# Interface mutations in a minibinder against a Sphingomonas DUF2314 protein

The target was a DUF2314 domain-containing protein from Sphingomonas.

Target sequence: MPCLFALALCAMAPVLPAQAKKHDPIVDIAKGKPEMAAAIRKARAGLPGFWQRAAAPGPGESYFLIKFDLVPGEVDEYIWAQVITRAGGATTARLVNRPRAPGYAKGQEVQVTDAQVIDWSYVKDDVRVMGAETTRALLAMVPPAEAAALRRSHGWD

Starting minibinder sequence: MIRIPPPIDKLEGGTKYTEYEVTALDEGDSKFLVRKYIVIVDDDDEDDYELEEYKEYTINRLEAIIFTFENGFDNR

Modelled complex:
């Protein structure tokens, strides 16, 4: 295994990976798949429990995120944001990655309705990602070695 | 290894990419190496590139989890 290990073995300049080339087609592969729709349904079914945990985190529970439709009714862009506050069914969340839609920025706080949310996640004990059903579904669509590495880093085996 | 490819943005006469690789450094998955590559790639030749920046640093397990979300791997 990889501990690659790697590190210690490469005294020379890193090999520039071929993937420094253009786009990754994996993004388009997930669109419209029944497995993704099922993941979204499962995630949405779990939202009430997620909100309860986010409001009163238990031991070792942190980094509460939602994945949501950034601009409903327009370009389909789903993005992760960290939950900041929730009151009366309205959620304020901070974007954790760079959006593509104009007028938005990483770190920006936005208002999110429950209807926009398609997934959620939180971290348990600093080692395990809970939820993230859409991420789990994407793993069937990426190269096996990459999927395995992500499962390990997320505590999914 | 987890690879996080950038969105495609073109520069004058080329395409500039920032790409990350995240690799576990130990059997207990408590330390991870992040390799950051900033390259300029000619859109006509997939092997014609120029490395603008290369950077390595280590992060712990929680930071690696946060890193994958912050860099948009699964925004798809």
């Amino acid at each position: 295994m990889p501990c690659l290990f790697a590190l210690a073995l490469c005294a020379m300049a890193p090999v520039l990976p071929a993937q420094a080339k253009k786009h990754d087609p994996i993004v388009d592969i997930a669109k419209g798949k029944p497995e993704m729709a099922a993941a979204i349904r499962k995630a949405r079914a779990g939202l009430p429990g997620f909100w309860q945990r986010a409001a009163a985190p238990g031991p070792g529970e942190s980094y509460f995120l939602i994945k949501f439709d950034l601009v409903p009714g327009e370009v389909d862009e789903y993005i992760w944001a960290q939950v900041i506050t929730r009151a009366g069914g309205a959620t304020t969340a901070r974007l954790v990655n760079r959006p593509r839609a104009p007028g938005y920025a990483k770190g920006q706080e936005v208002q999110v309705t429950d209807a926009q949310v398609i997934d959620w996640s939180y971290v348990k004990d600093d080692v395990r990602v809970m939820g993230a059903e859409t991420t789990r579904a994407l793993l069937a669509m990426v190269p096996p070695a990459e999927a395995a590495a992500l499962r390990r880093s997320h505590g999914w085996d | 290894m987890i690879r996080i490819p950038p969105p495609i943005d073109k520069l004058e006469g080329g395409t500039k990419y920032t790409e990350y690789e995240v690799t576990a450094l130990d059997e207990g998955d408590s330390k991870f190496l992040v390799r950051k590559y900033i390259v300029i790639v000619d859109d006509d030749d997939e092997d014609d590139y120029e490395l603008e920046e290369y950077k390595e640093y280590t992060i712990n397990r929680l930071e690696a989890i946060i890193f994958t979300f912050e860099n948009g791997f699964d925004n798809r």

All structures and outcomes below were predicted rather than measured, and real binding may differ.

## The binder helix and loops

Round 1 changed binder glutamate 70 to asparagine. From the binder's helix, the glutamate had rested against target Val96 and formed a salt bridge with target Lys106. The variant ranked far worse than the starting design and could not be placed reliably on the target. A shorter, neutral side chain probably lacked the reach or charge that suited this site.

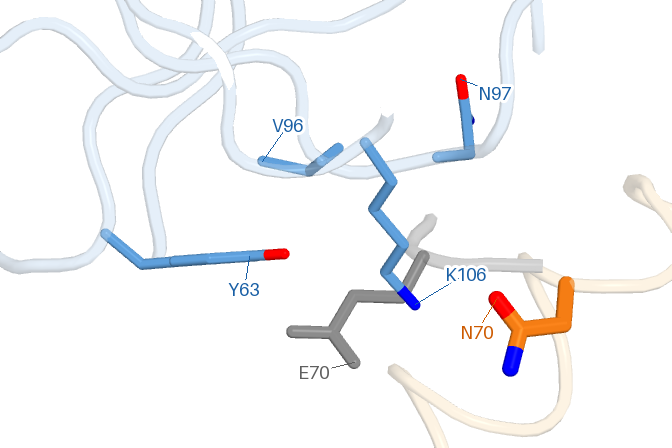
Binder glutamate 70 to asparagine, overlaid on the earlier pose, with the old side chain gray, the new one orange and target Tyr63, Val96, Asn97 and Lys106 blue. In every panel, a dashed line is a polar contact in that particular model; the text counts only contacts that most of the models share.

Round 2 combined two binder mutations, arginine 3 to histidine and arginine 76 to glutamate. The first arginine had grazed target Glu146, and the second had lain against target Val27. The pair underperformed badly in silico and was dropped. No dependable pose emerged, so the loss of positive charge was only a possible cause.

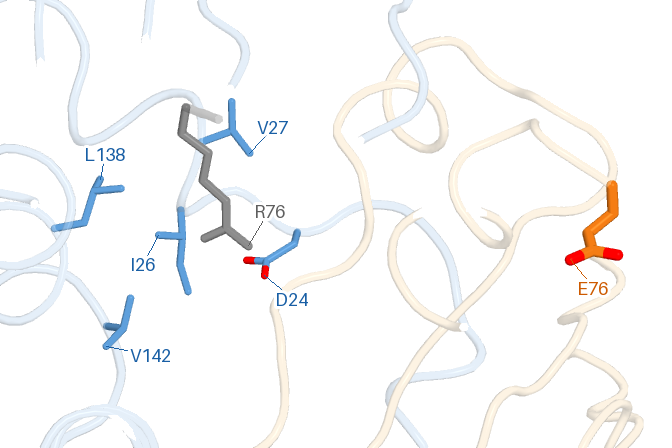
Binder arginine 76 to glutamate, overlaid on the earlier pose near target Asp24, Ile26 and Val27.

In round 3, the binder mutations were tyrosine 37 to phenylalanine and phenylalanine 69 to valine. The tyrosine had touched target Leu16 from a strand, while the helix phenylalanine had nestled among target Tyr63, Leu65, Trp80 and Val129. The ranking hardly moved, and the starting design was retained. Binder Phe37 made no lasting contact, and binder Val69 kept only target Tyr63 and a backbone hydrogen bond to target Asn97. The binder shifted, and new hydrogen bonds from its Glu70 to target Tyr63 and from its Arg76 backbone to target Ile26 may have compensated.

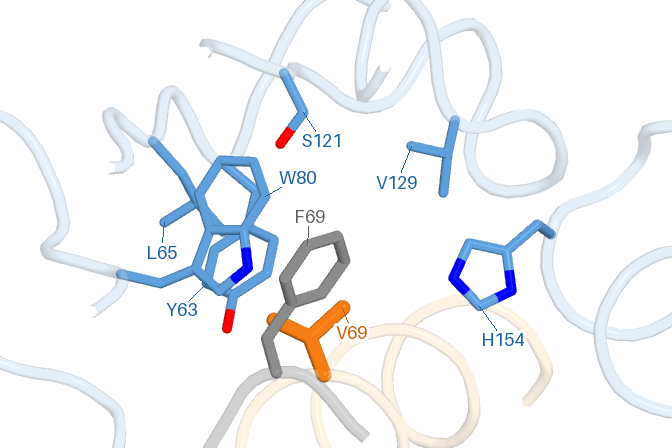
Binder phenylalanine 69 to valine among target Tyr63, Leu65, Trp80 and Val129.

Round 4 changed binder glutamate 46 to alanine, at a loop position with no persistent target contact. The modelled interface deteriorated, and the mutation was discarded. Although the pose moved, the alanine made no stable contact either, leaving the result unexplained.

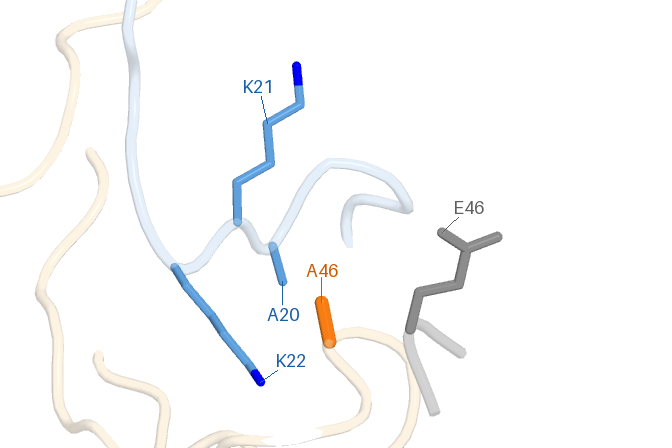
Binder glutamate 46 to alanine, shown with target Ala20, Lys21 and Lys22.

## Around target Arg98 and Arg152

Round 5 changed binder proline 7 to glutamine in the second strand, where the proline had only brushed target Arg98. This variant ranked far better and became the best design so far. The glutamine settled against that arginine, and in the shifted pose binder Glu70 and Arg76 gained hydrogen bonds to target Asn97 and Arg98, respectively. Contacts from binder Asp74 to target Trp80 and binder Arg76 to target Val27 were lost. A longer side chain and a strand freed of proline's constraint may both have helped.

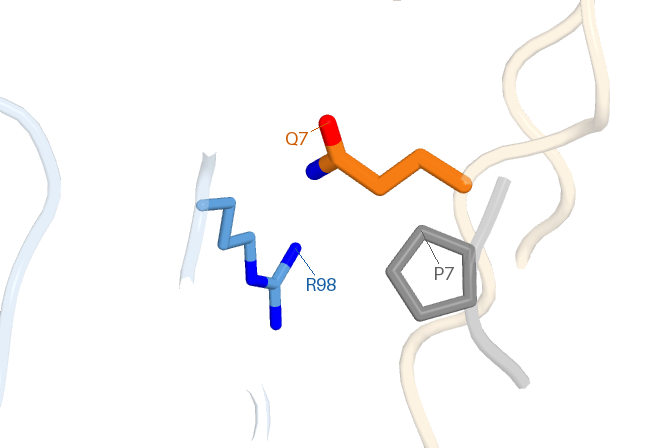
Binder proline 7 to glutamine beside target Arg98, with the old binder overlaid on the new pose.

Round 6 paired glutamine 7 to glutamate with isoleucine 65 to tyrosine in the binder. The glutamine had leaned on target Arg98, and the helix isoleucine on target Val123, Val127 and Val129. The modelled interface deteriorated sharply, so neither mutation was kept. Binder Glu7 formed a salt bridge with target Arg98, and binder Tyr65 reached target Tyr63 and His154 and hydrogen-bonded to target Ser121. However, the pose shifted and binder Arg61 and Thr68 lost hydrogen bonds, suggesting that the bulky ring displaced the helix.

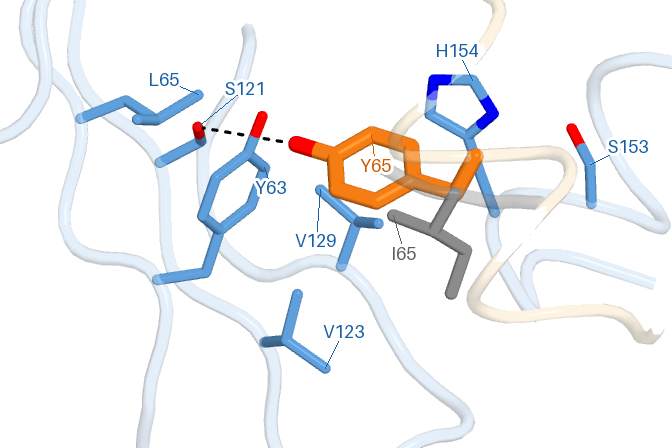
Binder isoleucine 65 to tyrosine among target Tyr63, Ser121, Val123, Val129 and His154.

In round 7, the mutation was binder aspartate 9 to glutamine, at a strand position that had formed a salt bridge with target Arg98. The variant was expected to be a weaker binder and was set aside. The new glutamine found no regular partner, and binder Gln7 and Arg76 also lost hold of that arginine. The negative charge had probably positioned it for several contacts at once.

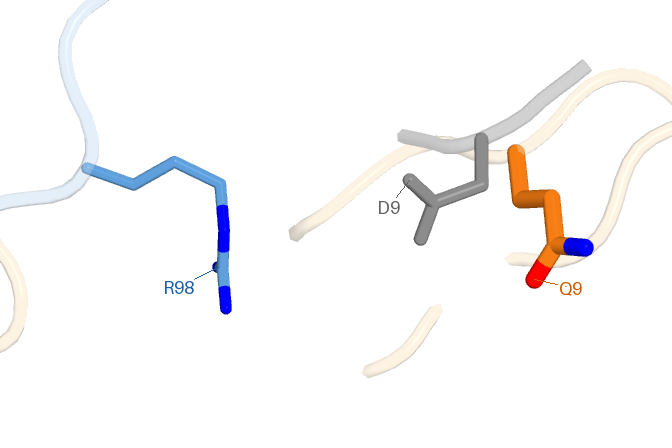
Binder aspartate 9 to glutamine, shown with target Arg98.

Round 8 changed proline 5 to tyrosine and aspartate 29 to tyrosine, both in binder loops. The proline had skimmed target His23, while the aspartate had made a salt bridge with target Arg152 and a hydrogen bond to the target Ser153 backbone. The pair outperformed the best design so far in silico, and both were carried forward. Binder Tyr5 lay against target His23, and binder Tyr29 covered Ala149, Arg152 and Ser153 on a target helix. Binder Arg3 and Glu27 also gained backbone hydrogen bonds. Broader packing may have outweighed the lost salt bridge, though neither tyrosine was tested alone.

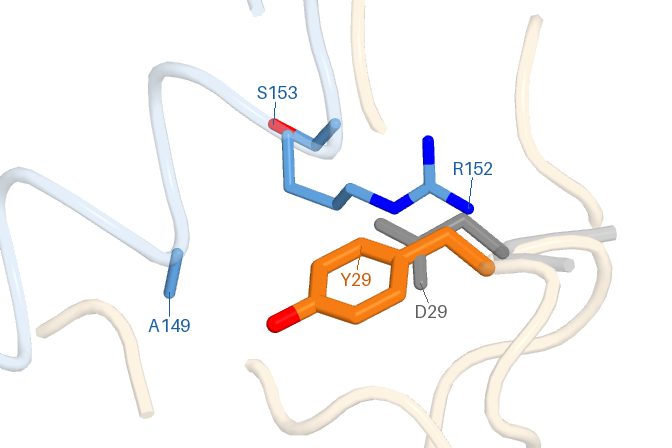
Binder aspartate 29 to tyrosine beside target Ala149, Arg152 and Ser153.

Round 9 combined glutamine 7 to glutamate with valine 39 to isoleucine in the binder strands. The glutamine had by then been hydrogen-bonded to target Arg98, whereas the valine had no consistent contact. The variant ranked about level and was not adopted. A salt bridge replaced the hydrogen bond, the isoleucine just reached target Ala20, and binder Arg3 lost its backbone bond to target Glu146. Glutamate thus seemed tolerable here, making binder Tyr65 the likelier problem in round 6.

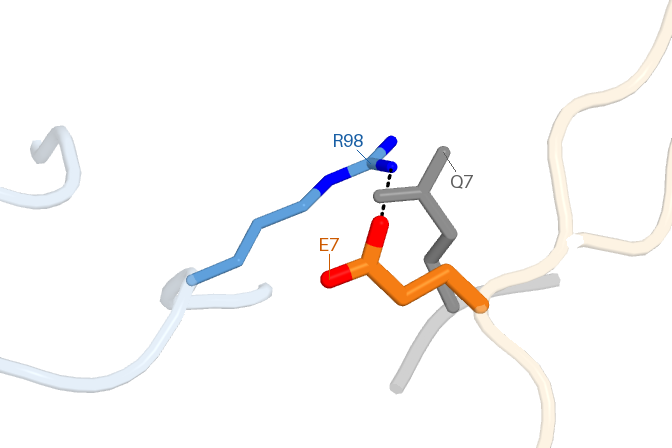
Binder glutamine 7 to glutamate beside target Arg98.

## Contacts with the target helices and neighbouring strands

In round 10, the binder mutations were glutamate 27 to tryptophan and phenylalanine 32 to asparagine. The loop glutamate had made a backbone hydrogen bond with target Arg152, and the strand phenylalanine had pressed on target Ser153. The combination ranked far worse and was rejected. Its position on the target was uncertain, and either added loop bulk or lost aromatic packing could have been responsible.

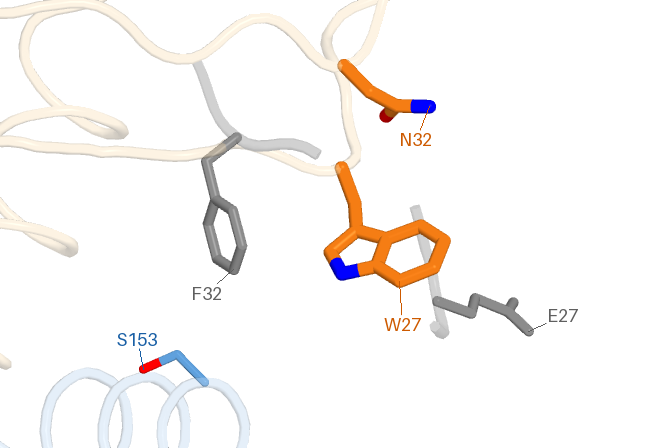
Binder glutamate 27 to tryptophan and phenylalanine 32 to asparagine, overlaid on the earlier pose near target Ser153.

Round 11 changed binder arginine 61 to tyrosine and aspartate 74 to valine. The helix arginine had hydrogen-bonded to the backbone of target Val127, Arg152 and Ser153. The loop aspartate had formed a salt bridge with target Lys67 and hydrogen bonds with target Trp80 and Thr135. A much weaker binder was predicted, and both mutations were dropped. No convincing complex formed, plausibly because neither replacement could reproduce these polar networks.

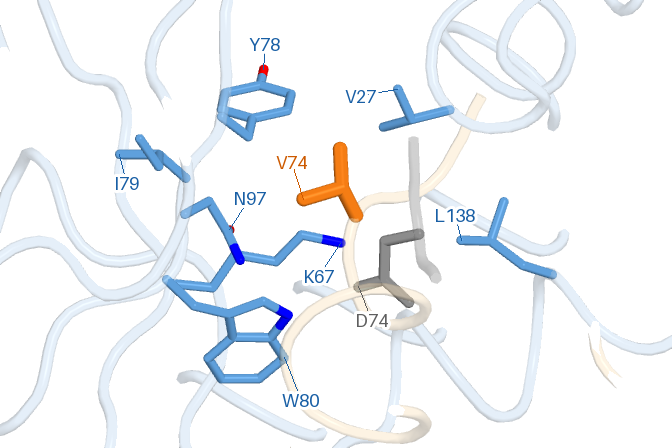
Binder aspartate 74 to valine, overlaid on the earlier pose near target Lys67, Trp80 and Leu138.

Round 12 paired binder arginine 3 to asparagine with isoleucine 65 to tyrosine. The arginine had held target Glu146 through a salt bridge and a backbone hydrogen bond, and the isoleucine had sat against target Val127 and Val129. In silico, the variant underperformed by a wide margin and was not kept. It gave no trustworthy pose. The echo of round 6 suggested crowding by the tyrosine, although the lost positive charge could also have mattered.

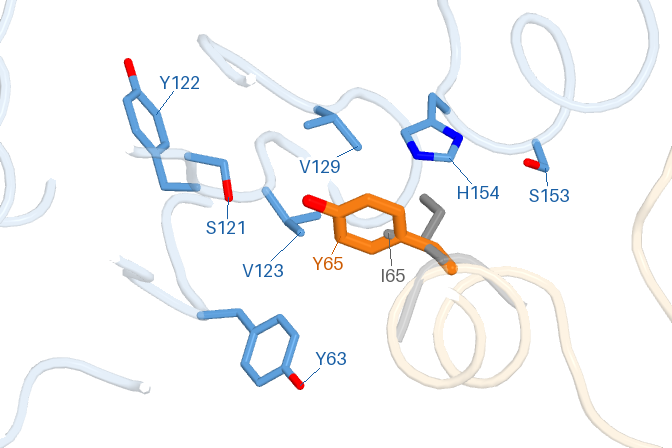
Binder isoleucine 65 to tyrosine, shown with target Tyr63, Val123, Val129 and His154.

Round 13 changed isoleucine 2 to threonine and tyrosine 54 to phenylalanine in the binder strands. The isoleucine had contacted target Ala149 and Leu150, and the tyrosine target Pro14. The design ranked worse and was set aside. Neither new residue stayed in touch with the target, and binder Arg3 and Thr68 lost hydrogen bonds despite some added packing elsewhere. Threonine was perhaps too small and polar for its hydrophobic patch, but its effect was not isolated.

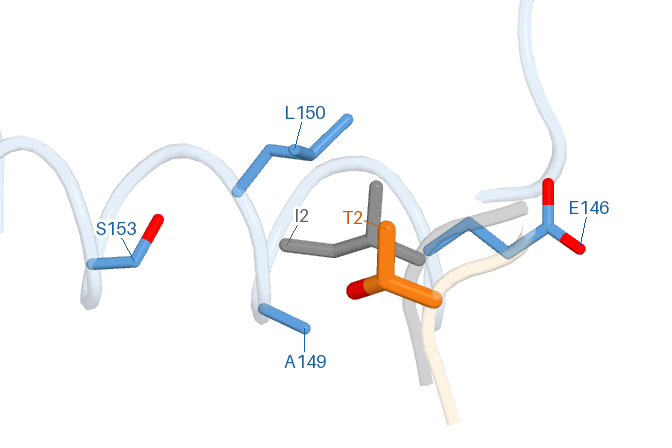
Binder isoleucine 2 to threonine near target Glu146, Ala149 and Leu150.

In round 14, the binder mutations were isoleucine 8 to glutamate and arginine 61 to leucine. The isoleucine had made glancing contact with target His23, while the arginine had bonded to the target backbone at Val127, Arg152 and Ser153. The modelled interface deteriorated severely, and the pair was discarded. No placement was reliable. A leucine side chain cannot donate hydrogen bonds, so losing the arginine was a plausible cause, though here, as in round 11, another mutation accompanied it.

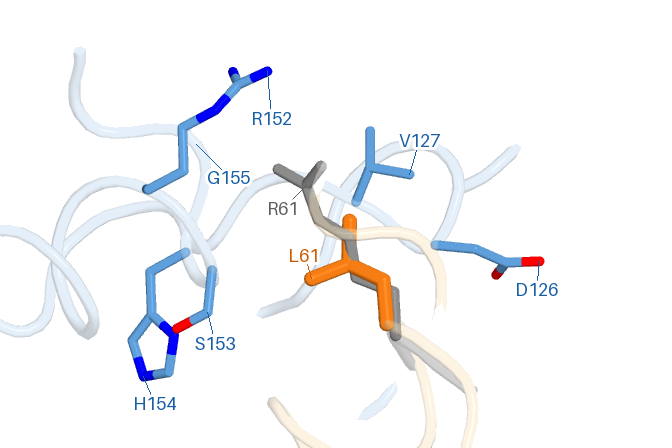
Binder arginine 61 to leucine, overlaid on the earlier pose near target Val127, Arg152 and Ser153.

## The contact face of the binder helix

Round 15 changed binder phenylalanine 69 to asparagine. The ring had filled a site lined by target Tyr63, Leu65, Trp80, Ser121 and Val129. The variant ranked far worse, so the phenylalanine stayed. The asparagine hydrogen-bonded to target Tyr63 and still touched target Trp80, but gave up the remaining packing. Since valine had been tolerated in round 3, albeit in another background, hydrophobic character seemed to matter more than the ring itself.

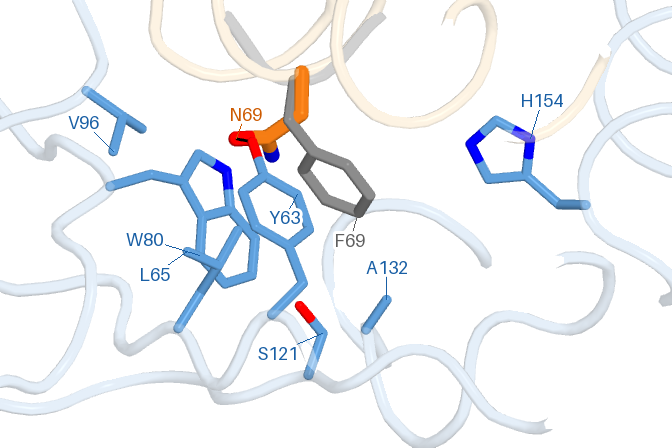
Binder phenylalanine 69 to asparagine among target Tyr63, Leu65, Trp80 and Ser121.

Round 16 changed binder leucine 62 to phenylalanine, where the leucine had rested on target Val123 and Asp126. Predicted binding was essentially unchanged, and the leucine was retained. The ring met the same residues, and binder Ile65 regained contact with target Val123. This position apparently had room for a larger hydrophobic group without benefiting from it.

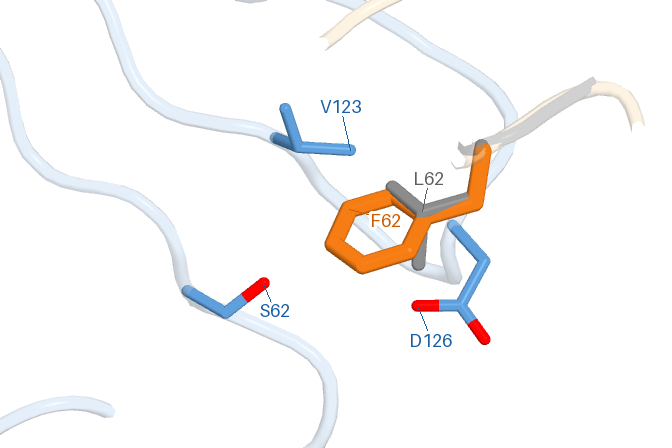
Binder leucine 62 to phenylalanine beside target Ser62, Val123 and Asp126.

Round 17 combined binder isoleucine 4 to leucine with threonine 68 to isoleucine. The strand isoleucine had lacked any lasting target contact, while the threonine had touched and hydrogen-bonded to target His154. The modelled interface improved, and both mutations were kept. Binder Leu4 remained unengaged, but binder Ile68 lay against target Leu150 and His154, and binder Asp74 regained its packing against target Trp80. Added hydrophobic contact may have repaid the lost hydrogen bond, although an indirect effect of the leucine could not be excluded.

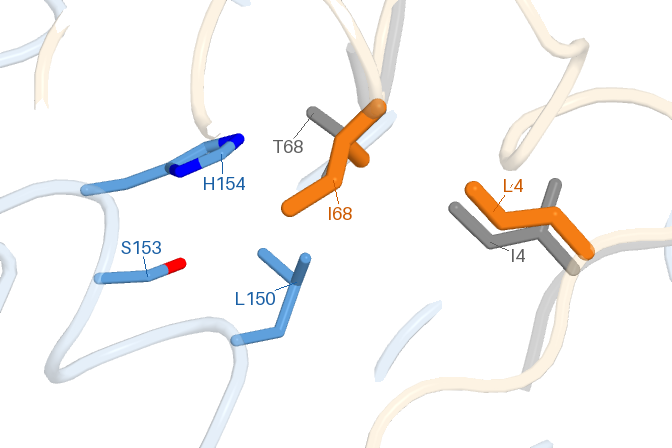
Binder threonine 68 to isoleucine and isoleucine 4 to leucine, shown with target Leu150, Ser153 and His154.

## The whole interface

The round 17 design was the best overall and ranked far better than the start. It carried isoleucine 4 to leucine, proline 5 to tyrosine, proline 7 to glutamine, aspartate 29 to tyrosine and threonine 68 to isoleucine, and its interface was predicted with confidence.

Final sequence: MIRLYPQIDKLEGGTKYTEYEVTALDEGYSKFLVRKYIVIVDDDDEDDYELEEYKEYTINRLEAIIFIFENGFDNR

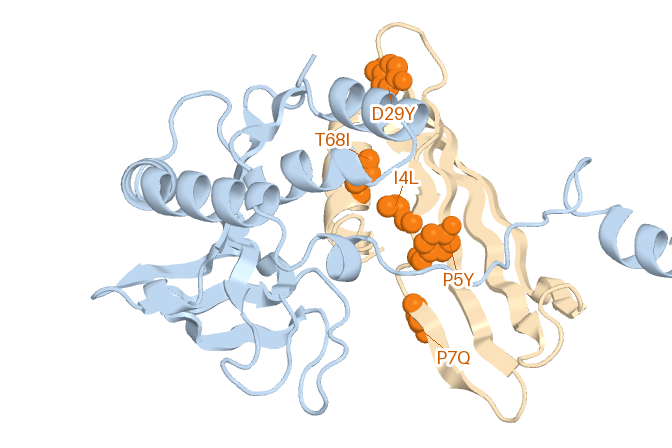
The final complex, with the target pale blue, the binder pale orange and side chains that differ from the start as orange spheres.

The predictions favored a binder helix with a hydrophobic face. Binder Phe69 occupied the site around target Tyr63, Leu65 and Trp80, binder Ile65 met target Val127 and Val129, and binder Ile68 met target Leu150 and His154. Either leucine or phenylalanine served at binder position 62. Charged residues flanked this face, with binder Arg61 bonding to the target backbone and binder Asp74 to target Lys67, Trp80 and Thr135.

Beyond the helix, the predictions favored an acid at binder position 9 and glutamine or glutamate at position 7 facing target Arg98. The best design also set binder Ile2, Tyr29 and Phe32 along the target helix spanning Ala149 to Ser153, and binder Tyr5 against target His23. The clearest binder residues to avoid were proline at position 7 and asparagine at 69 or 70. Tyrosine at binder position 65 and replacement of binder Arg3 or Arg61 also appeared unfavorable, although that evidence came only from paired mutations.